User: What is the target in this pair?

Target sequence: MNKAEFIGSIVKIGKYGTKAEATKAYESVISAFTDRLSRGTAKQRVVRLPELGTFQMKTRKARKGRNPQTGKTIKIASKKVVTFRSGKNLLTSL

Starting minibinder: GPPLEFEFPVPSPEEIQEEQGVSPEEARERMLAVLREKVAAGIRFYFALKNGDLEAAREPLEWMRRQAAQ

This is the structural model for those sequences.
Amino acid sequence: MNKAEFIGSIVKIGKYGTKAEATKAYESVISAFTDRLSRGTAKQRVVRLPELGTFQMKTRKARKGRNPQTGKTIKIASKKVVTFRSGKNLLTSL
Amino acid sequence: GPPLEFEFPVPSPEEIQEEQGVSPEEARERMLAVLREKVAAGIRFYFALKNGDLEAAREPLEWMRRQAAQ
Repeated sequence: MNKAEFIGSIVKIGKYGTKAEATKAYESVISAFTDRLSRGTAKQRVVRLPELGTFQMKTRKARKGRNPQTGKTIKIASKKVVTFRSGKNLLTSL
Repeated sequence: GPPLEFEFPVPSPEEIQEEQGVSPEEARERMLAVLREKVAAGIRFYFALKNGDLEAAREPLEWMRRQAAQ
């Protein structure tokens, strides 16, 4: 299911009058997730919804390595990882 | 059933700056765009599975598999 198909489901389930209204609602939900996951302390970068699950942003630390072809020390940049863990209530419907 | 866990990388702003040669502000905006796409795909995937619609789950699953291979 792509974005357009999912928004169509939102129109039907939410009984929105227009696709534009459902799109705005969808984008607001995604923006709320993104905002929470990208701001604040590591403990604050969590979205918990019991009916769905938990999204969390984690940071893997930067480290140093060596380029085996040149022998030069290289910096391996820190990386961010988004994790999702399904909630118990979601699993009971699968 | 057991909890499903999924994770996928989001490039850091520093990585984007180095690879794409953009300002710190632009790098953060590009990181947020990637984060938005990955969150959205995960939500669509779970909605399809919850409704038992395996065809609807195919596109977000293929997308997530490509991201996990990185």

Expert: It is HU from Candidatus Omnitrophota, a bacterial protein that binds and bends DNA.

User: Where is the site?

Expert: It spans HU's helices, including Phe6, Ile30, Phe33 and Leu90, and its strands, including Leu52, Phe55 and Lys79 to Ser86. The 70-residue starting binder, our first incumbent, has no reliably predicted position on it. All structures and effects on binding here are computed judgments of a modelled interface, not measurements.

User: What does p.Ser12Asn/p.Leu49Met do, in a binder loop and helix 2?

Expert: It is predicted to be harmless, but no real gain, so the incumbent stays. Asn12 hydrogen-bonds to the backbone of HU Ser78 and Met49 grazes HU Leu94, without a clear benefit.

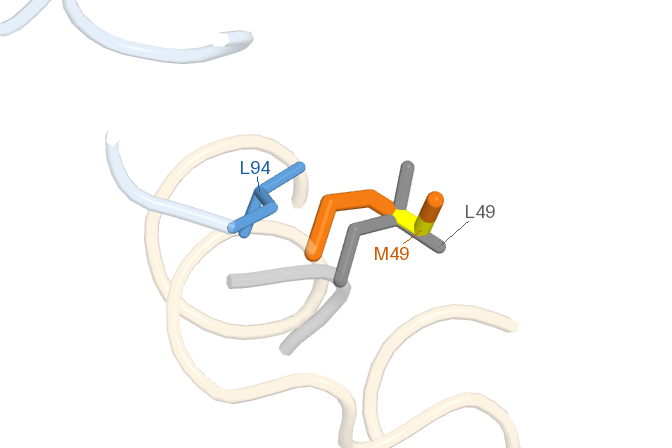
The p.Leu49Met mutation near HU Leu94, with the old side chain gray, the new one orange and target residues blue. Each close-up shows one of several predicted models, with close polar atoms joined by dashes; the description keeps to bonds found in a majority of the models.

User: And p.Phe47Leu/p.Ala56Ile, in helices 2 and 3?

Expert: The mutant comes out level in the prediction. One nonpolar side chain shrinks and another grows, but the binder's placement remains uncertain.

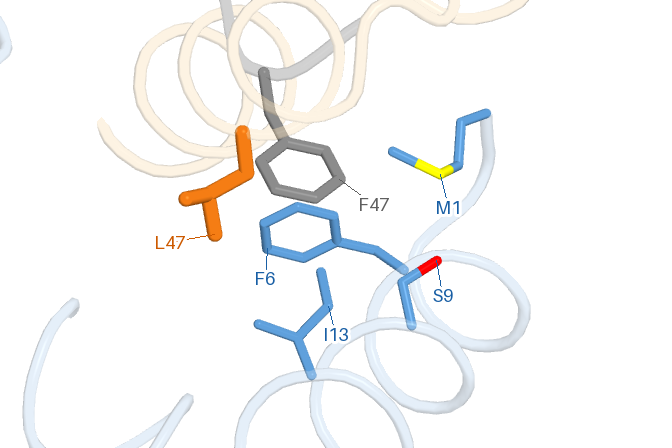
The p.Phe47Leu mutation with HU Met1, Phe6, Ser9 and Ile13.

User: What about p.Ser12Asp/p.Arg28Glu, in the loop and helix 2?

Expert: The pair is computed to be neutral. The binder becomes more negative, which might suit a DNA-binding protein, yet no dependable complex emerges.

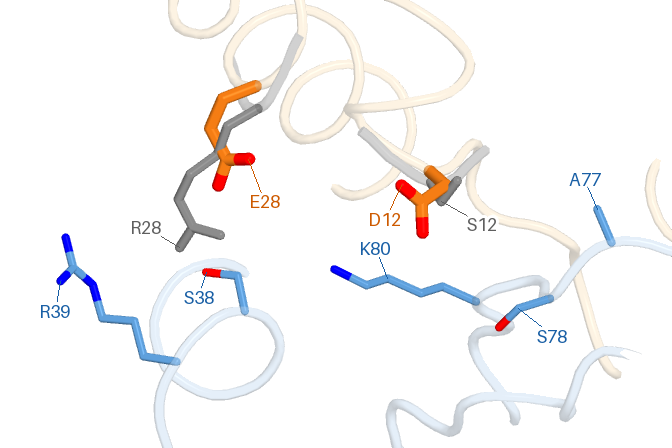
The p.Ser12Asp/p.Arg28Glu mutations with HU Ser38, Arg39, Ser78 and Lys80.

User: How does p.Leu35His/p.Ile43Val fare, both in helix 2?

Expert: It comes out behind in the prediction. Both mutations reduce the helix's hydrophobic character, which may matter, but neither model is reliable enough to show a lost contact.

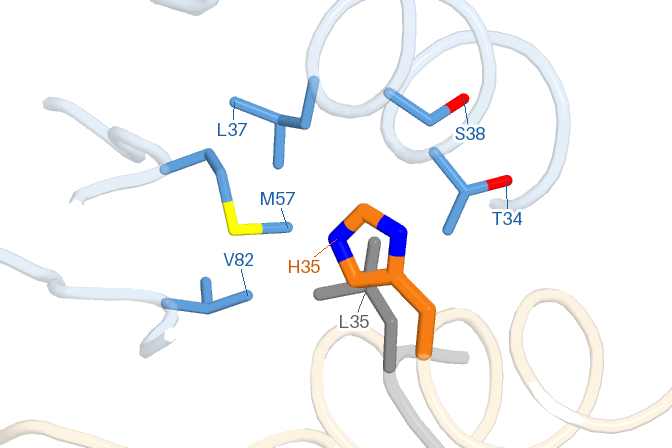
The p.Leu35His mutation with HU Thr34, Leu37, Met57 and Val82.

User: What of p.Leu4Gln/p.Val10Ile, in the opening loop and the strand?

Expert: It is predicted to make little difference. A polar residue at 4 and a slightly larger branched one at 10 leave the docking unresolved.

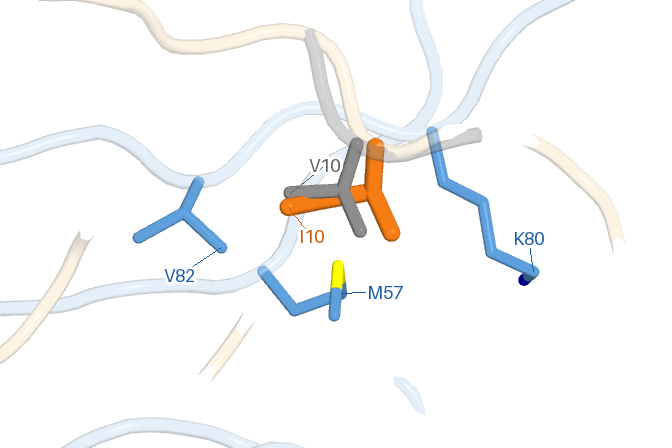
The p.Val10Ile mutation with HU Met57, Lys80 and Val82.

User: And p.Glu5Lys/p.Arg44Asp, in the strand and helix 2?

Expert: This mutant is computed to be unfavorable. Two charges reverse together, so neither can be singled out, and there are no trustworthy contacts to explain the drop.

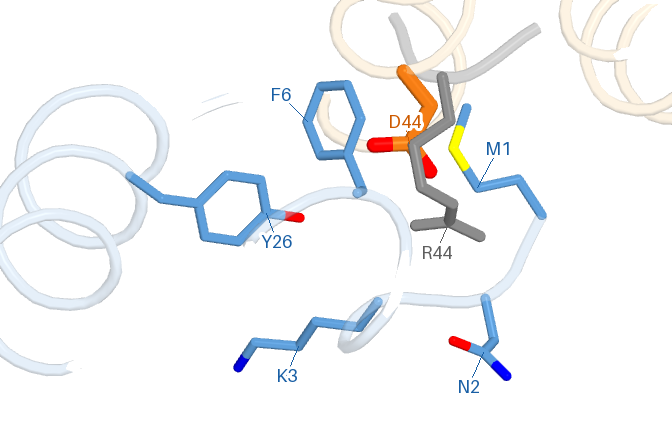
The p.Arg44Asp mutation with HU Met1, Asn2, Lys3, Phe6 and Tyr26.

User: What does p.Glu5Asp do alone?

Expert: It is predicted to be harmless. The strand keeps its negative charge on a shorter side chain, and the binder still has no settled position.

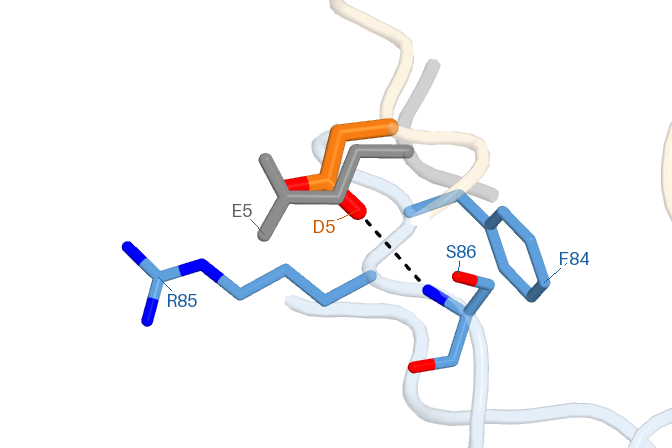
The p.Glu5Asp mutation with HU Phe84, Arg85 and Ser86.

User: And p.Glu5Ala/p.Pro13Val, in the strand and helix 1?

Expert: The prediction puts it about even with the incumbent. Removing an acid and a rigid proline does not resolve the docking.

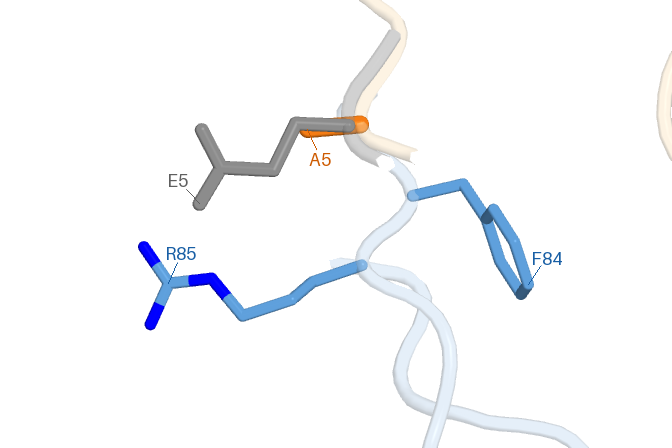
The p.Glu5Ala mutation with HU Phe84 and Arg85.

User: How about p.Pro3Glu/p.Pro9Ile, in the opening loop and the strand?

Expert: The computed effect is neutral. Replacing prolines frees backbone amides for hydrogen bonding, but no convincing interface follows.

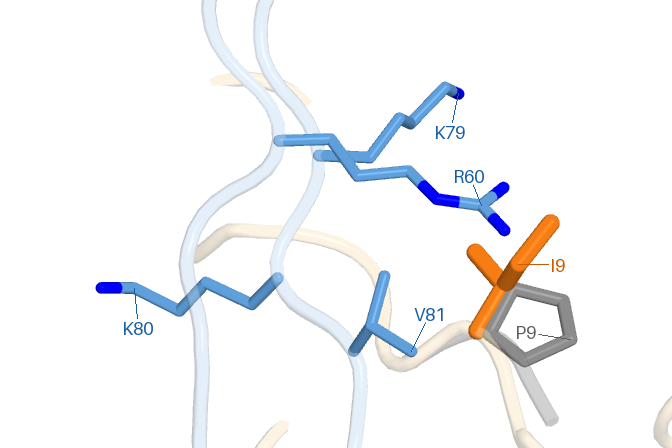
The p.Pro9Ile mutation with HU Arg60, Lys79, Lys80 and Val81.

User: What about p.Arg36Lys, in helix 2?

Expert: It too comes out level in the prediction. One long positive side chain replaces another, and the placement stays unclear. The starting design remains the incumbent.

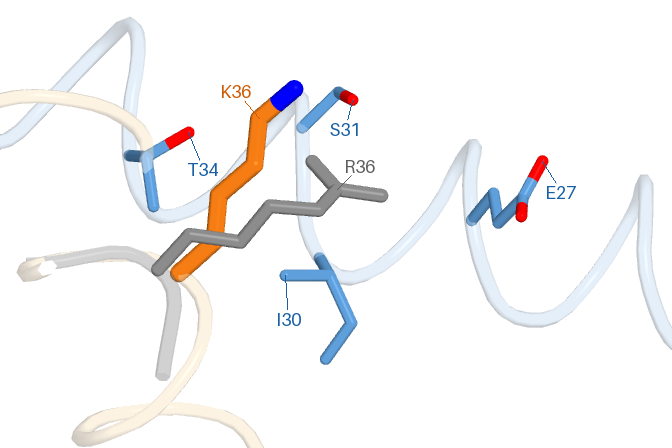
The p.Arg36Lys mutation with HU Glu27, Ile30, Ser31 and Thr34.

User: What does p.Tyr46Val do, in the same helix?

Expert: It comes out far ahead in the prediction and becomes the incumbent. The binder now takes a defined position, with Val46 against HU Leu52 and Phe84. A plausible inference is that this oily patch prefers a wholly nonpolar side chain, since burying tyrosine's hydroxyl without a partner is costly. Tyrosine's own contacts are too uncertain to confirm that.

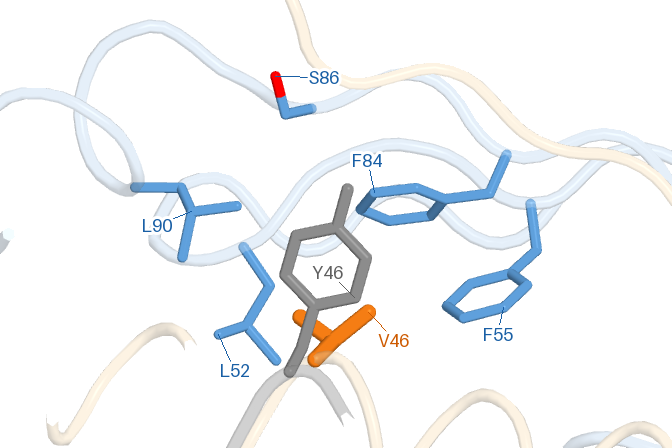
The p.Tyr46Val mutation with HU Leu52, Phe55, Phe84 and Leu90.

User: And p.Arg44Glu, two residues away?

Expert: It is predicted to be harmful, so Arg44 stays. Arginine hydrogen-bonds to the backbone of HU Met1 and lies against Met1, Asn2, Lys3 and Phe6. Glutamate trades all that for a hydrogen bond to HU Tyr26. Binder Leu35 gains contact with HU Ser38, but binder Glu15 loses its salt bridge to HU Lys79, and binder Phe47 leaves HU Ser9 and Ile13. Arginine's reach and hydrogen-bond donors probably suit this spot better than a short acid, which also fits the earlier mutant containing Asp44.

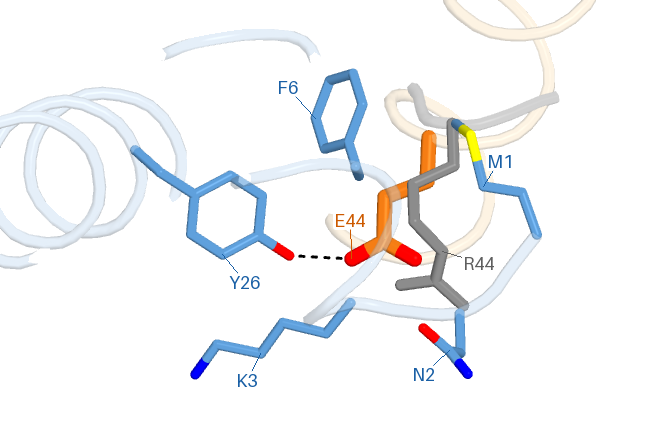
The p.Arg44Glu mutation with HU Met1, Asn2, Lys3, Phe6 and Tyr26.

User: How does p.Phe8Leu/p.Ile43Phe fare, in the strand and helix 2?

Expert: It is computed to be favorable and takes over as incumbent. Leu8 keeps the backbone hydrogen bond to HU Val82 but loses phenylalanine's packing there. Phe43 retains isoleucine's contacts with HU Phe6 and Phe33 and also reaches HU Leu49 and Leu52. That wider hydrophobic contact may outweigh the losses, which include binder Glu15's salt bridge and the packing of binder Arg44 on HU Met1 and binder Phe47 on HU Ser9. Neither mutation is tested alone, so the credit is shared.

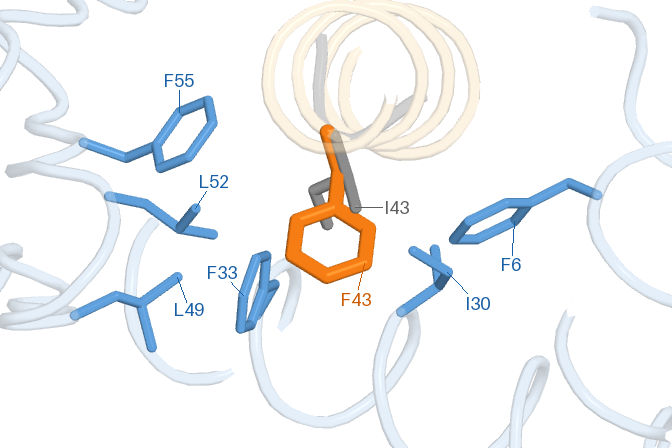
The p.Ile43Phe mutation with HU Phe6, Phe33, Leu49 and Leu52.

User: What about p.Ser12Gly/p.Phe47Tyr, in the loop and helix 2?

Expert: The pair is predicted to be harmless, and is not kept. Ser12 only brushes HU Ser78 and Lys80, and glycine still brushes Lys80. Tyr47 rests against HU Met1 and Phe6 as phenylalanine does, so the shared ring seems sufficient.

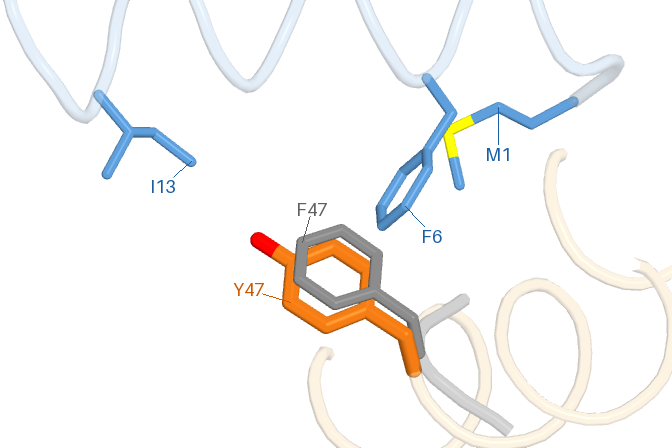
The p.Phe47Tyr mutation with HU Met1, Phe6 and Ile13.

User: And p.Gln67Glu, in helix 3?

Expert: It comes out even in the prediction, leaving the incumbent in place. Neither side chain makes lasting contact with HU, so the added charge presumably has no partner there.

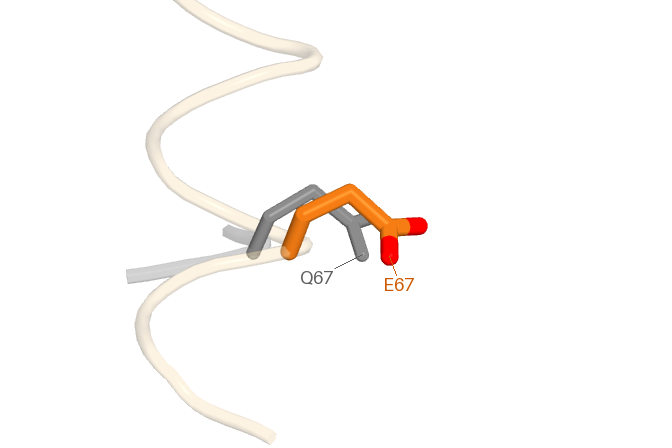
The p.Gln67Glu mutation, with no target residue close enough to draw.

User: What does p.Phe43Leu/p.Val46Phe do, both in helix 2?

Expert: It is predicted to be helpful and becomes the incumbent. Val46 touches HU Leu52, Phe84 and Leu90, while Phe46 keeps those and adds Phe55, Arg85 and Ser86. Leu43 holds on to HU Phe33 and gains Phe55, giving up Phe6, Leu49 and Leu52. Binder Leu8 now meets HU Phe84, binder Val10 meets HU Val82, and the Glu15 salt bridge returns, though binder Ala40 leaves HU Ile30.

The ring may fill the hydrophobic surface better from position 46, with leucine making room, but the two mutations cannot be separated. Since a ring fits here, tyrosine's earlier difficulty is more likely its hydroxyl than its size.

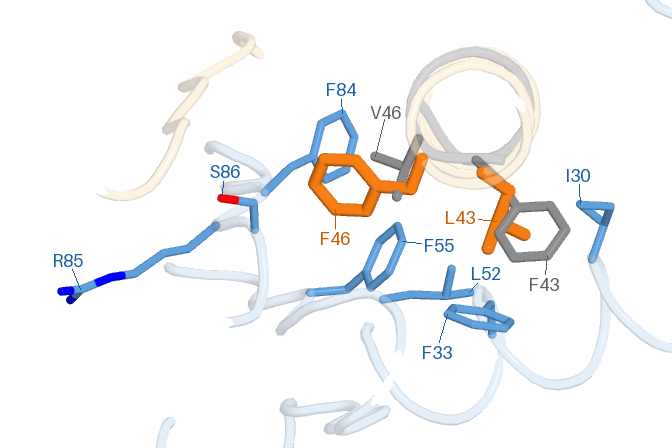
The p.Phe43Leu/p.Val46Phe mutations with HU Phe33, Leu52, Phe55 and Phe84.

User: And p.Glu7Gly/p.Leu43Val, in the strand and helix 2?

Expert: The mutant comes out behind in the prediction and is dropped. Glu7 forms a salt bridge with HU Arg60 and packs against HU Val81 and Thr83, whereas glycine only skims that strand. Val43 keeps HU Phe33 and Phe55 and adds Phe6 and Ile30, which binder Ala40 also regains. However, the Glu15 salt bridge goes, as does binder Met64's contact with HU Phe84. Lost charge pairing and a floppier strand are plausible causes, but valine, a weaker helix former than leucine, may contribute.

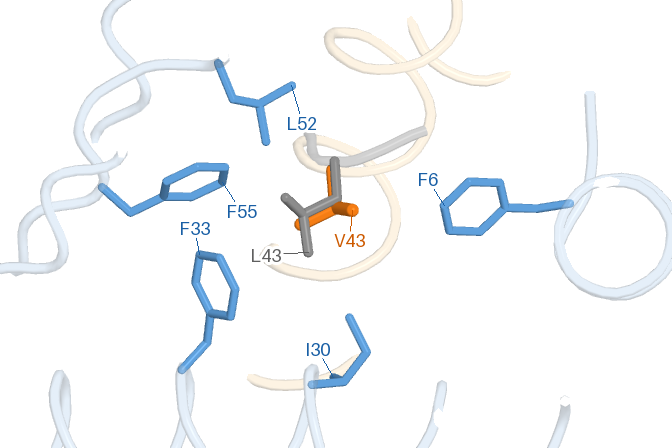
The p.Leu43Val mutation with HU Phe6, Ile30, Phe33 and Phe55.

User: Which design is best overall?

Expert: The incumbent, which differs from the start by p.Phe8Leu/p.Ile43Leu/p.Tyr46Phe. It comes out far ahead of the start in the prediction, with a confidently modelled interface.

Final sequence: GPPLEFELPVPSPEEIQEEQGVSPEEARERMLAVLREKVAAGLRFFFALKNGDLEAAREPLEWMRRQAAQ

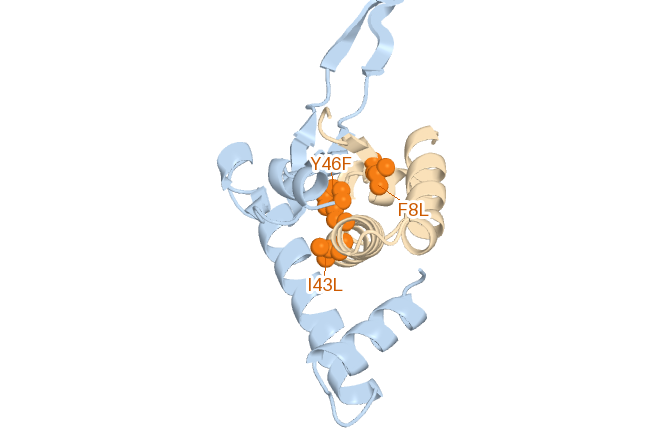
The final complex, with HU pale blue, the binder pale orange and side chains that differ from the start as orange spheres.

User: What does this target want from a binder?

Expert: The predictions favor a nonpolar helix face beside a paired strand. Binder position 46 has the clearest evidence: it suits valine or, alongside Leu43, phenylalanine, against HU Leu52, Phe84 and Leu90. Position 43 suits a sizeable hydrophobic residue near HU Phe33 and Phe55. Arginine at 44 and an aromatic ring at 47 cover HU Met1 and Phe6.

Binder Leu4, Phe6, Leu8 and Val10 pair through the backbone with HU Ser86, Phe84, Val82 and Lys80, respectively. Binder Glu7 and Glu15 complement HU Arg60 and Lys79, and binder Lys50 pairs with HU Glu51, though no mutant isolates these salt bridges.

The predictions argue against tyrosine at 46 and an acid at 44. Less firmly, because they appear only in paired mutations, they disfavor glycine at 7, histidine at 35 and valine at 43. Binder positions 12 and 67 appear tolerant of the changes tried.